# Mutating a nanobody against Pullulanase C

The target was the Pullulanase C protein from Gammaproteobacteria.

Target sequence: MKRLREQPQNILTYLSISPVLSGDKLLGYRLNPGKDASLFRQSGLQANDLAIALNGIDLRDQEQAQQALQNLADMTEITLTVEREGQRHDIAFALGDE

Starting nanobody, numbered sequentially along the chain: AVQLQASGGGFVQPGGSLRLSCAASGFIFHIYSMGWFRQAPGKEREFVSYINPLGDTTYYEDSVKGRFTISRDNSKNTVYLQMNSLRAEDTATYYCAASLSYSVRKFRAKPDYWGQGTQVTVSS

In silico complex, binder last:
Amino acid sequence: MKRLREQPQNILTYLSISPVLSGDKLLGYRLNPGKDASLFRQSGLQANDLAIALNGIDLRDQEQAQQALQNLADMTEITLTVEREGQRHDIAFALGDE
Amino acid sequence: AVQLQASGGGFVQPGGSLRLSCAASGFIFHIYSMGWFRQAPGKEREFVSYINPLGDTTYYEDSVKGRFTISRDNSKNTVYLQMNSLRAEDTATYYCAASLSYSVRKFRAKPDYWGQGTQVTVSS
Repeated sequence: MKRLREQPQNILTYLSISPVLSGDKLLGYRLNPGKDASLFRQSGLQANDLAIALNGIDLRDQEQAQQALQNLADMTEITLTVEREGQRHDIAFALGDE
Repeated sequence: AVQLQASGGGFVQPGGSLRLSCAASGFIFHIYSMGWFRQAPGKEREFVSYINPLGDTTYYEDSVKGRFTISRDNSKNTVYLQMNSLRAEDTATYYCAASLSYSVRKFRAKPDYWGQGTQVTVSS
């Protein structure tokens, strides 16, 4: 928590993000720890979580997701909706001071 | 800022080869589809080739199929177009493009980002 507030605002250091496709259909983005695993240890994220929404924006709607993912590295508060074992989990975390 | 910088164009005789490169920055390259378009003078821009983020799905316009090969190197944030057996009709400005869309149909219609282009001229 405290170390996240001191980390660079680039969330990509903390998350490995990979698209999951069935043919040309996007099912979501697979999340794993990045070079710095501290976000995973300090949040409710688990390896291989499938992200389907970001701050309420459906990531599988590629036109809306473009805007959200383009700005991802600059975000200070993030809520991810992930599918894990067939169930949804909302994971919220902040990167700045509050 | 997003940049797509294409290079490798030039003059070549019919039957020759060129390799285009497109270096990308300012976005998460490895989750974007990439591709190439071309525009000859007085003609509309046309789709040439597409590659998905993993590099395991590719598409080609019929007129270039078997002669052109698209590839990508995600560690270098670069997409390539190897052009073999070039013909006069391949003369055009070649543009690389990027899209978060994973459908070639949507990529053909409206990519999210465009490069500046590189000139390819095939003439004897």

All structures and binding effects described here were predicted by computer, and none was measured at the bench.

## S103D

With S103D, the predicted association with the target seemed to hold. Ser103, in the binder's CDR3, had rested against Asp24 in a target loop. Aspartate put two negative charges close together with no apparent cost, perhaps because water screened them. The starting design remained the incumbent.

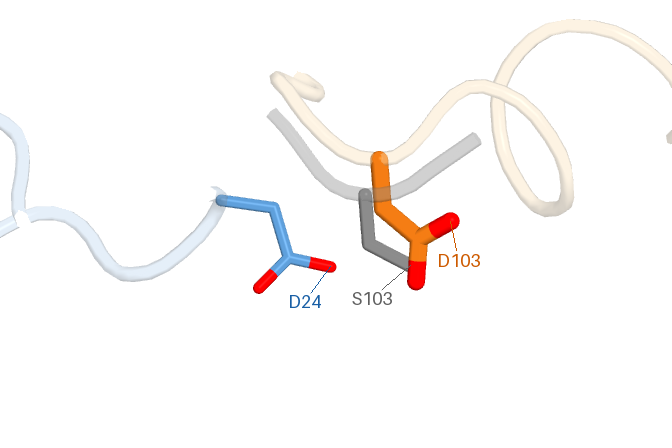
S103D beside target Asp24, with the old side chain gray, the new one orange and the target blue. Throughout, dashed lines are the polar contacts of just the one model drawn; the text counts only contacts that most of the models share.

## Y32F and Y113V

Relative to the incumbent, Y32F with Y113V made a far poorer predicted binder. The binder's Tyr32 (CDR1) and Tyr113 (CDR3) had both touched and hydrogen-bonded to Gln66 on a target helix. Neither new side chain could form that bond, a plausible cause, though the variant could not be placed reliably on the target.

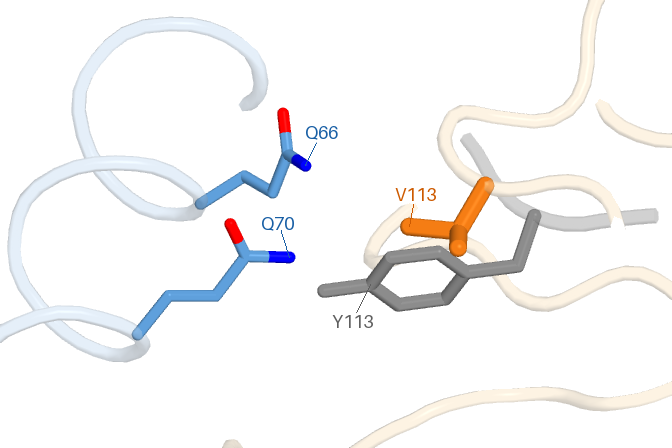
Y113V with target Gln66 and Gln70.

## S103R

S103R likely made the binder much looser than the incumbent. Arginine might have been expected to pair with target Asp24, but no dependable binding geometry emerged. Since aspartate had been tolerated here, size may have mattered more than complementary charge.

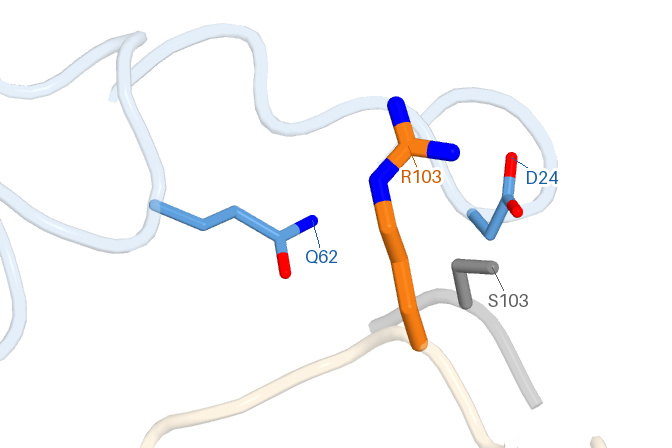
S103R with target Asp24 and Gln62.

## Y32R and N52D

With Y32R and N52D, the modelled hold on the target loosened greatly, and the binder's position became uncertain. The pair removed the tyrosine bonded to target Gln66 and added a charge at CDR2 position 52, which had lacked a steady contact. Losing the tyrosine seemed the likelier cause, but the effects were not separated.

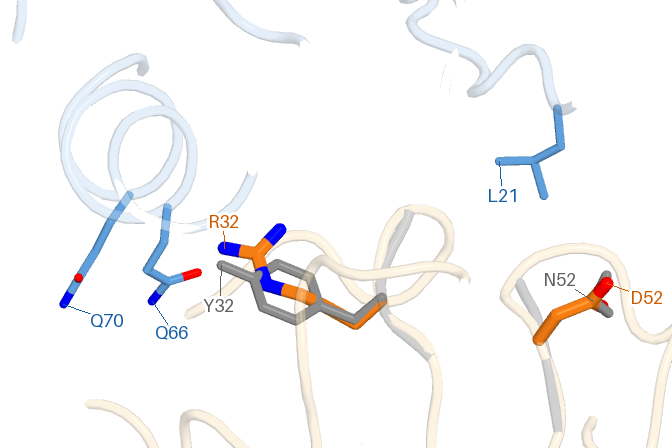
Y32R and N52D laid onto the earlier pose, with target Leu21, Gln66 and Gln70.

## Y102I and S103K

Y102I with S103K sent predicted binding far below the incumbent's, leaving no trustworthy arrangement of the complex. The binder's Tyr102 had covered target Pro19, Leu21 and Leu26 and hydrogen-bonded to target Tyr29. Isoleucine lacked both ring and hydroxyl, while lysine put another long cation at position 103, so either could have hurt.

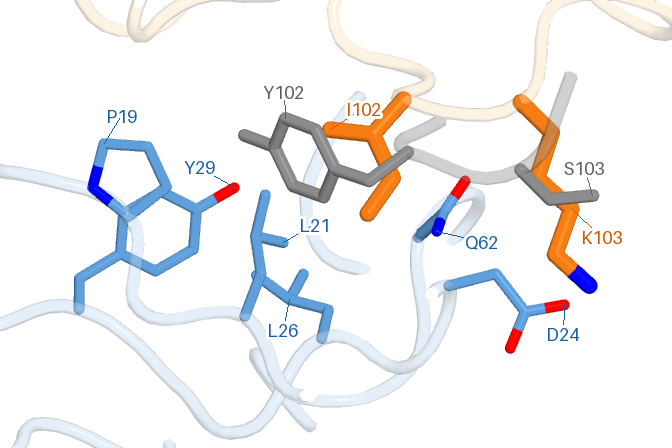
Y102I and S103K with target Pro19, Leu21, Asp24, Leu26 and Tyr29.

## G55A

The call on G55A was better predicted binding, and it became the incumbent. Neither glycine nor alanine at this CDR2 position touched the target consistently, so contacts did not explain the gain. Alanine allows fewer backbone conformations and may have steadied the loop.

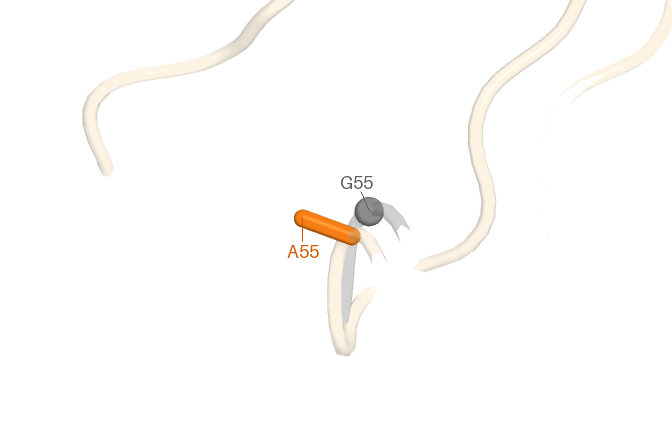
G55A, with no target residue close enough to draw.

## S101L

With S101L, the modelled association seemed to deteriorate. Ser101 in CDR3 had only grazed target Gln62, whereas leucine packed against it. The binder's Asp112 gained a hydrogen bond to target Gln66, but its Tyr32 and Tyr113 lost theirs, and Tyr32 lost its packing there too. The extra bulk apparently disturbed more valuable contacts than it made.

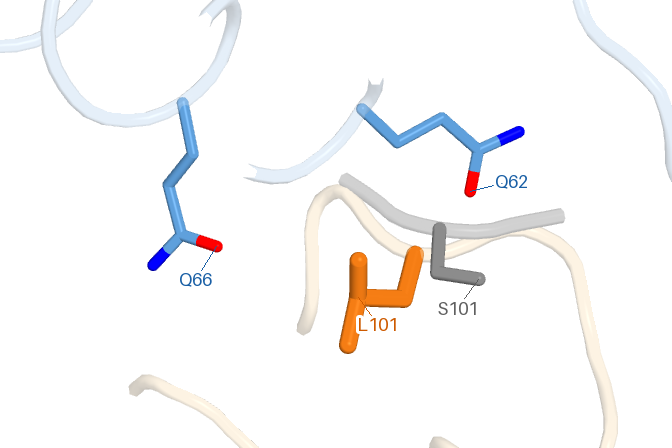
S101L with target Gln62 and Gln66.

## A109G

Relative to the incumbent, A109G gave an equivalent predicted binder. Neither residue at this CDR3 position engaged the target steadily. Elsewhere, binder Ile31 picked up a contact with target Ile17, but the mutation was not kept.

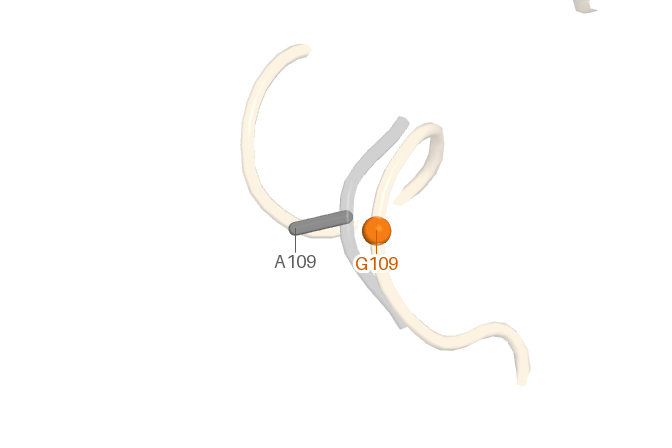
A109G, with no target residue in range.

## A109S

A109S likely left the binder neither tighter nor looser than the incumbent. The added hydroxyl found no lasting partner on the target, suggesting that small residues were interchangeable here. Alanine stayed.

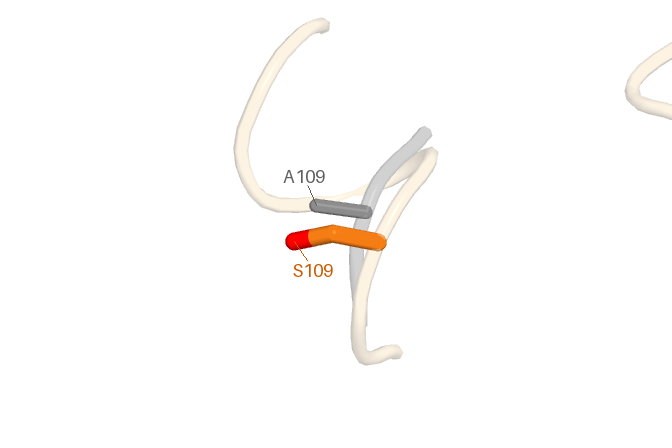
A109S, with no target residue nearby.

## H30P and D56S

With H30P and D56S, the predicted hold tightened, and both joined G55A in the incumbent. In CDR1, proline kept the contact His30 had made with target Leu12 but gave up its hydrogen bond to the backbone of target Ile17. CDR2 position 56 had no stable contact before or after.

Elsewhere, the binder's Gly26 backbone gained a hydrogen bond to target Gln9, while its Ile31 and Tyr102 settled against target Ile17 and Pro19, respectively. Proline may have fixed CDR1 in a useful shape, though neither mutation could be credited alone.

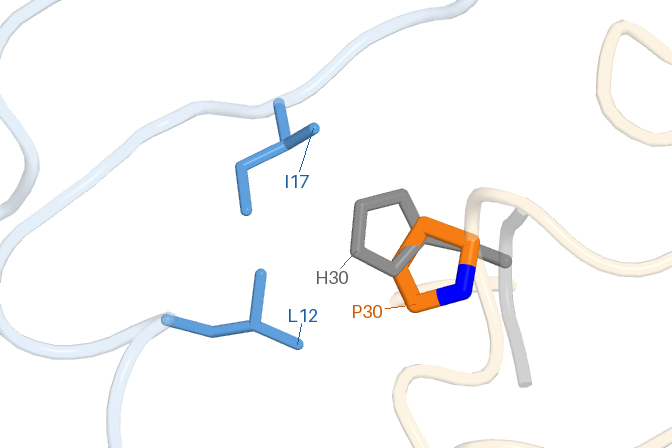
H30P with target Leu12 and Ile17.

## P30N

After P30N, computed binding deteriorated versus the incumbent. Asparagine restored the hydrogen bond to the target's Ile17 backbone but lost the packing against its Leu12. Nonpolar contact, loop rigidity or both therefore seemed worth more here than that bond.

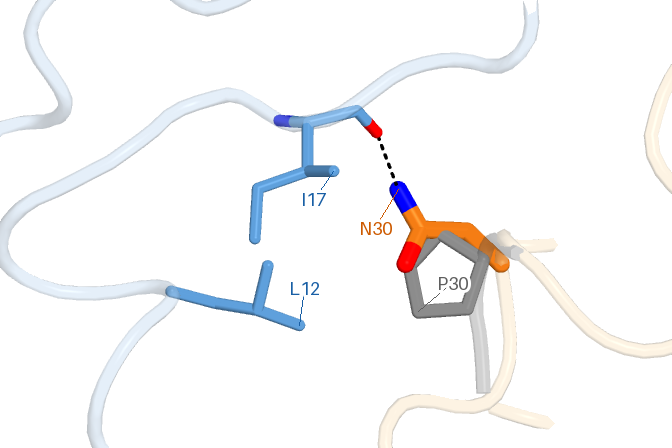
P30N with target Leu12 and Ile17.

## N52W

For N52W, the prediction came out worse. Asn52 in CDR2 had just brushed target Leu21, and tryptophan lay against it. However, binder Leu54 lost its own contact with that leucine, and binder Tyr102 lost its hydrogen bond to target Tyr29. The large ring probably crowded its neighbours.

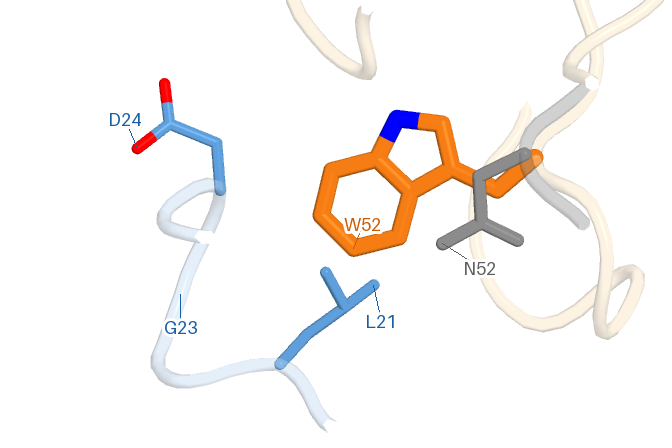
N52W with target Leu21, Gly23 and Asp24.

## P111V

With P111V, the predicted association seemed to improve, making this variant the incumbent. Neither residue at this CDR3 position kept contact with the target. Binder Ser103 came to rest against target Asp24, while binder Leu54 left target Leu21. Any benefit was presumably indirect, perhaps from releasing proline's constraint on the loop.

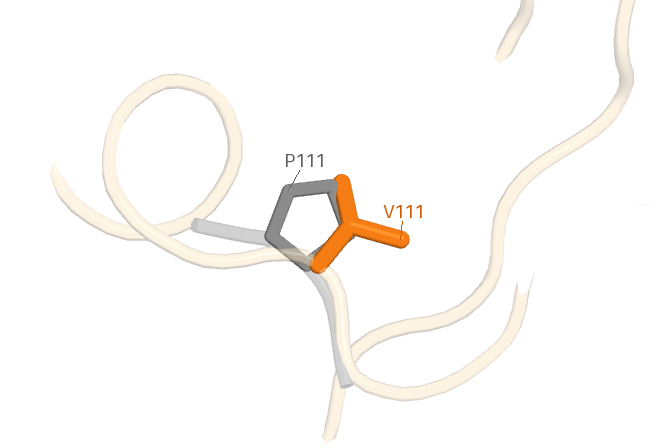
P111V, with no target residue close enough to show.

## L100Y

Relative to the incumbent, L100Y made a far poorer predicted binder. Leu100 in CDR3 had sat against target Ala65 and Gln66. Tyrosine kept those contacts, reached target Gln62 and Leu69, and both touched and hydrogen-bonded to target Tyr29.

Meanwhile, binder Tyr32 lost its bond and packing with target Gln66, and binder Asp112 traded packing for a hydrogen bond there. As with S101L, a bigger side chain against this helix seemed to come at the expense of Tyr32.

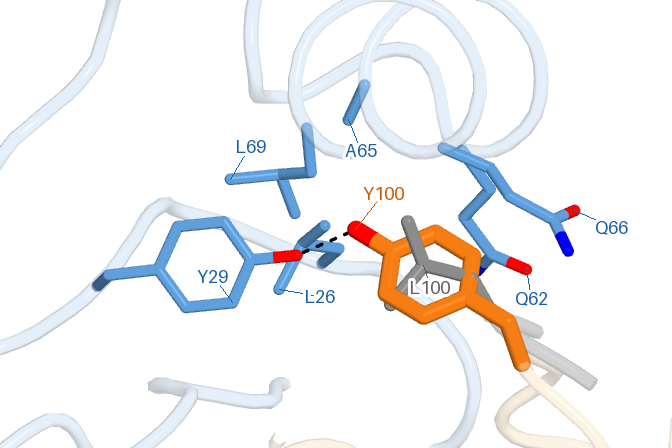
L100Y with target Tyr29, Gln62, Ala65, Gln66 and Leu69.

## D112N

D112N was predicted to bind neither more tightly nor more loosely than the incumbent, and was not kept. Asparagine leaned on target Gln66 as aspartate had, suggesting that this CDR3 contact did not need a negative charge.

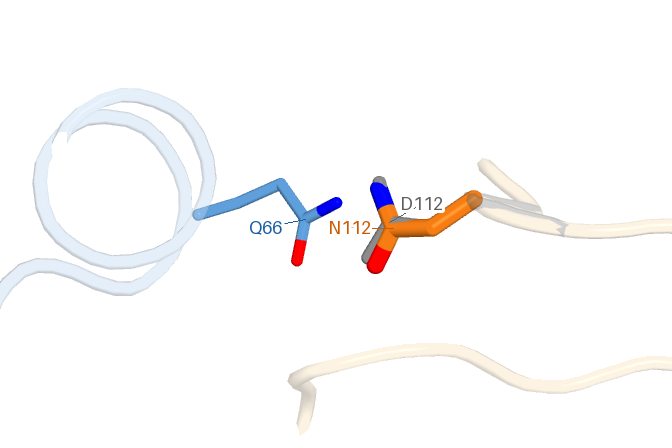
D112N beside target Gln66.

## Y32L

With Y32L, the modelled hold loosened sharply. Tyrosine had supplied a ring and a hydrogen bond to target Gln66, whereas leucine made no consistent contact. Binder Tyr113 also lost its bond to that glutamine, and binder Tyr102 came off target Pro19. This single mutation suggested that Tyr32 helped seat the wider interface.

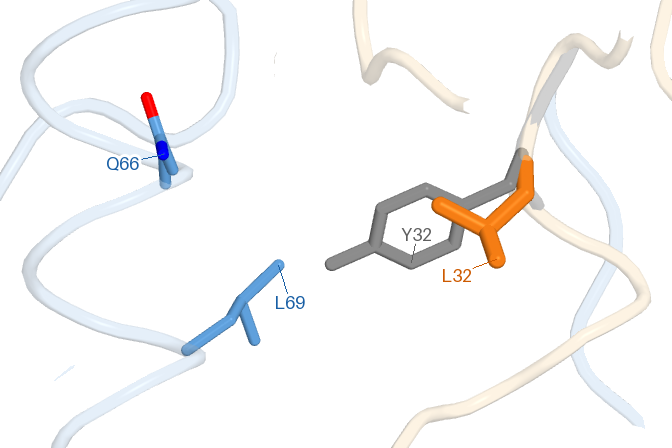
Y32L with target Gln66 and Leu69.

## V104T

After V104T, computed binding held steady versus the incumbent. Neither of these similarly shaped CDR3 residues had a regular partner on the target, which may be why the added polarity made little difference. Valine stayed.

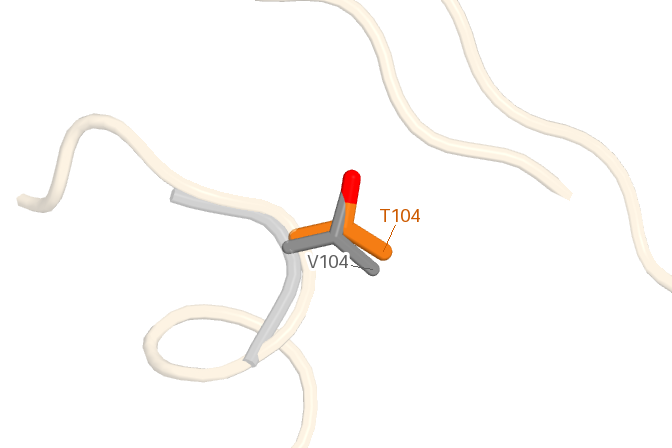
V104T, with no target residue within drawing distance.

## L100K and Y102D

The call on L100K with Y102D was far worse predicted binding, with no reliable placement of the binder. Its Leu100 had contacted target Ala65 and Gln66, and its Tyr102 had spanned target Pro19, Leu21, Leu26 and Gln62 while bonding to Tyr29. Burying charges on this largely nonpolar surface would probably be costly, though each mutation's share was unknown.

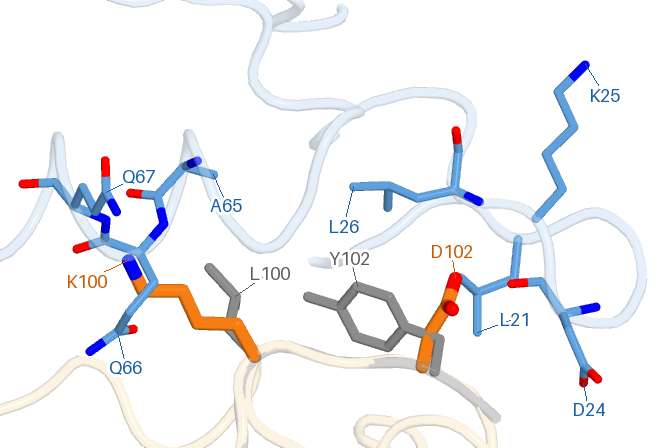
L100K and Y102D laid onto the earlier pose, with target residues including Leu21, Leu26, Ala65 and Gln66.

## F27R

With F27R, the predicted association seemed to deteriorate severely. Phe27 in CDR1 had only skimmed target Pro8 and Gln9, and arginine made similarly faint contact with target Gln9 and Leu12.

Its neighbours changed more. Binder Ile28 moved from target Ile11 to Leu69, and binder Ile31 gained target Pro19, while the binder's Pro30 and Tyr32 lost their packing against target Leu12 and Gln66, respectively. Phenylalanine may have supported the loop's shape from within.

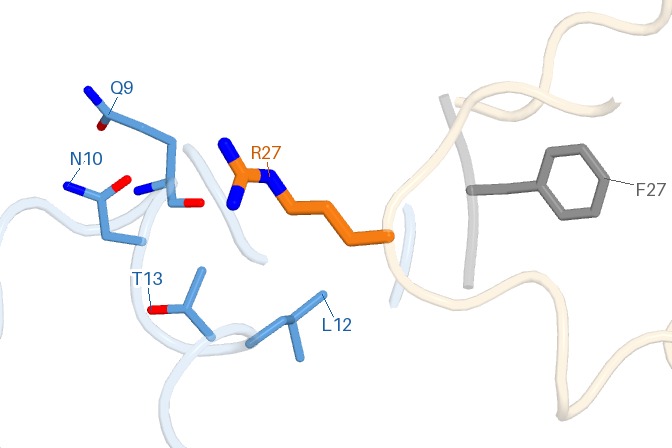
F27R with the old binder laid onto the new pose, near target Gln9, Asn10, Leu12 and Thr13.

## The final design and what the predictions favored

The best design carried H30P, G55A, D56S and P111V. It was predicted to bind far better than the starting nanobody, with a confidently modelled interface.

Final sequence: AVQLQASGGGFVQPGGSLRLSCAASGFIFPIYSMGWFRQAPGKEREFVSYINPLASTTYYEDSVKGRFTISRDNSKNTVYLQMNSLRAEDTATYYCAASLSYSVRKFRAKVDYWGQGTQVTVSS

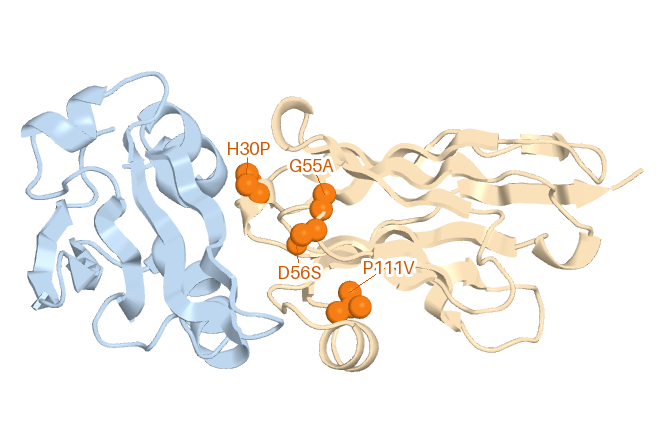
The final complex, with the target pale blue, the binder pale orange and side chains that differ from the start as orange spheres.

The predictions favored tyrosines at binder positions 32 and 113, both hydrogen-bonded to target Gln66, and at 102, covering the target's Pro19, Leu21 and Leu26 and bonding to its Tyr29. The evidence was clearest for Tyr32, the only one mutated alone. They also favored a nonpolar CDR1, with Phe27 retained, Ile28 and Pro30 against target Leu12, and Ile31 against target Ile17 and Tyr29.

Around those contacts, the binder did best with leucine at 100 and small side chains at 52, 101 and 103. The changes to avoid were added bulk at those positions, even when it made new contacts, arginine at 27, and paired charges at 100 and 102. Conservative swaps at 104, 109 and 112 made little difference. The predicted gains came from modest loop mutations, mostly without direct target contact, that left the tyrosines in place.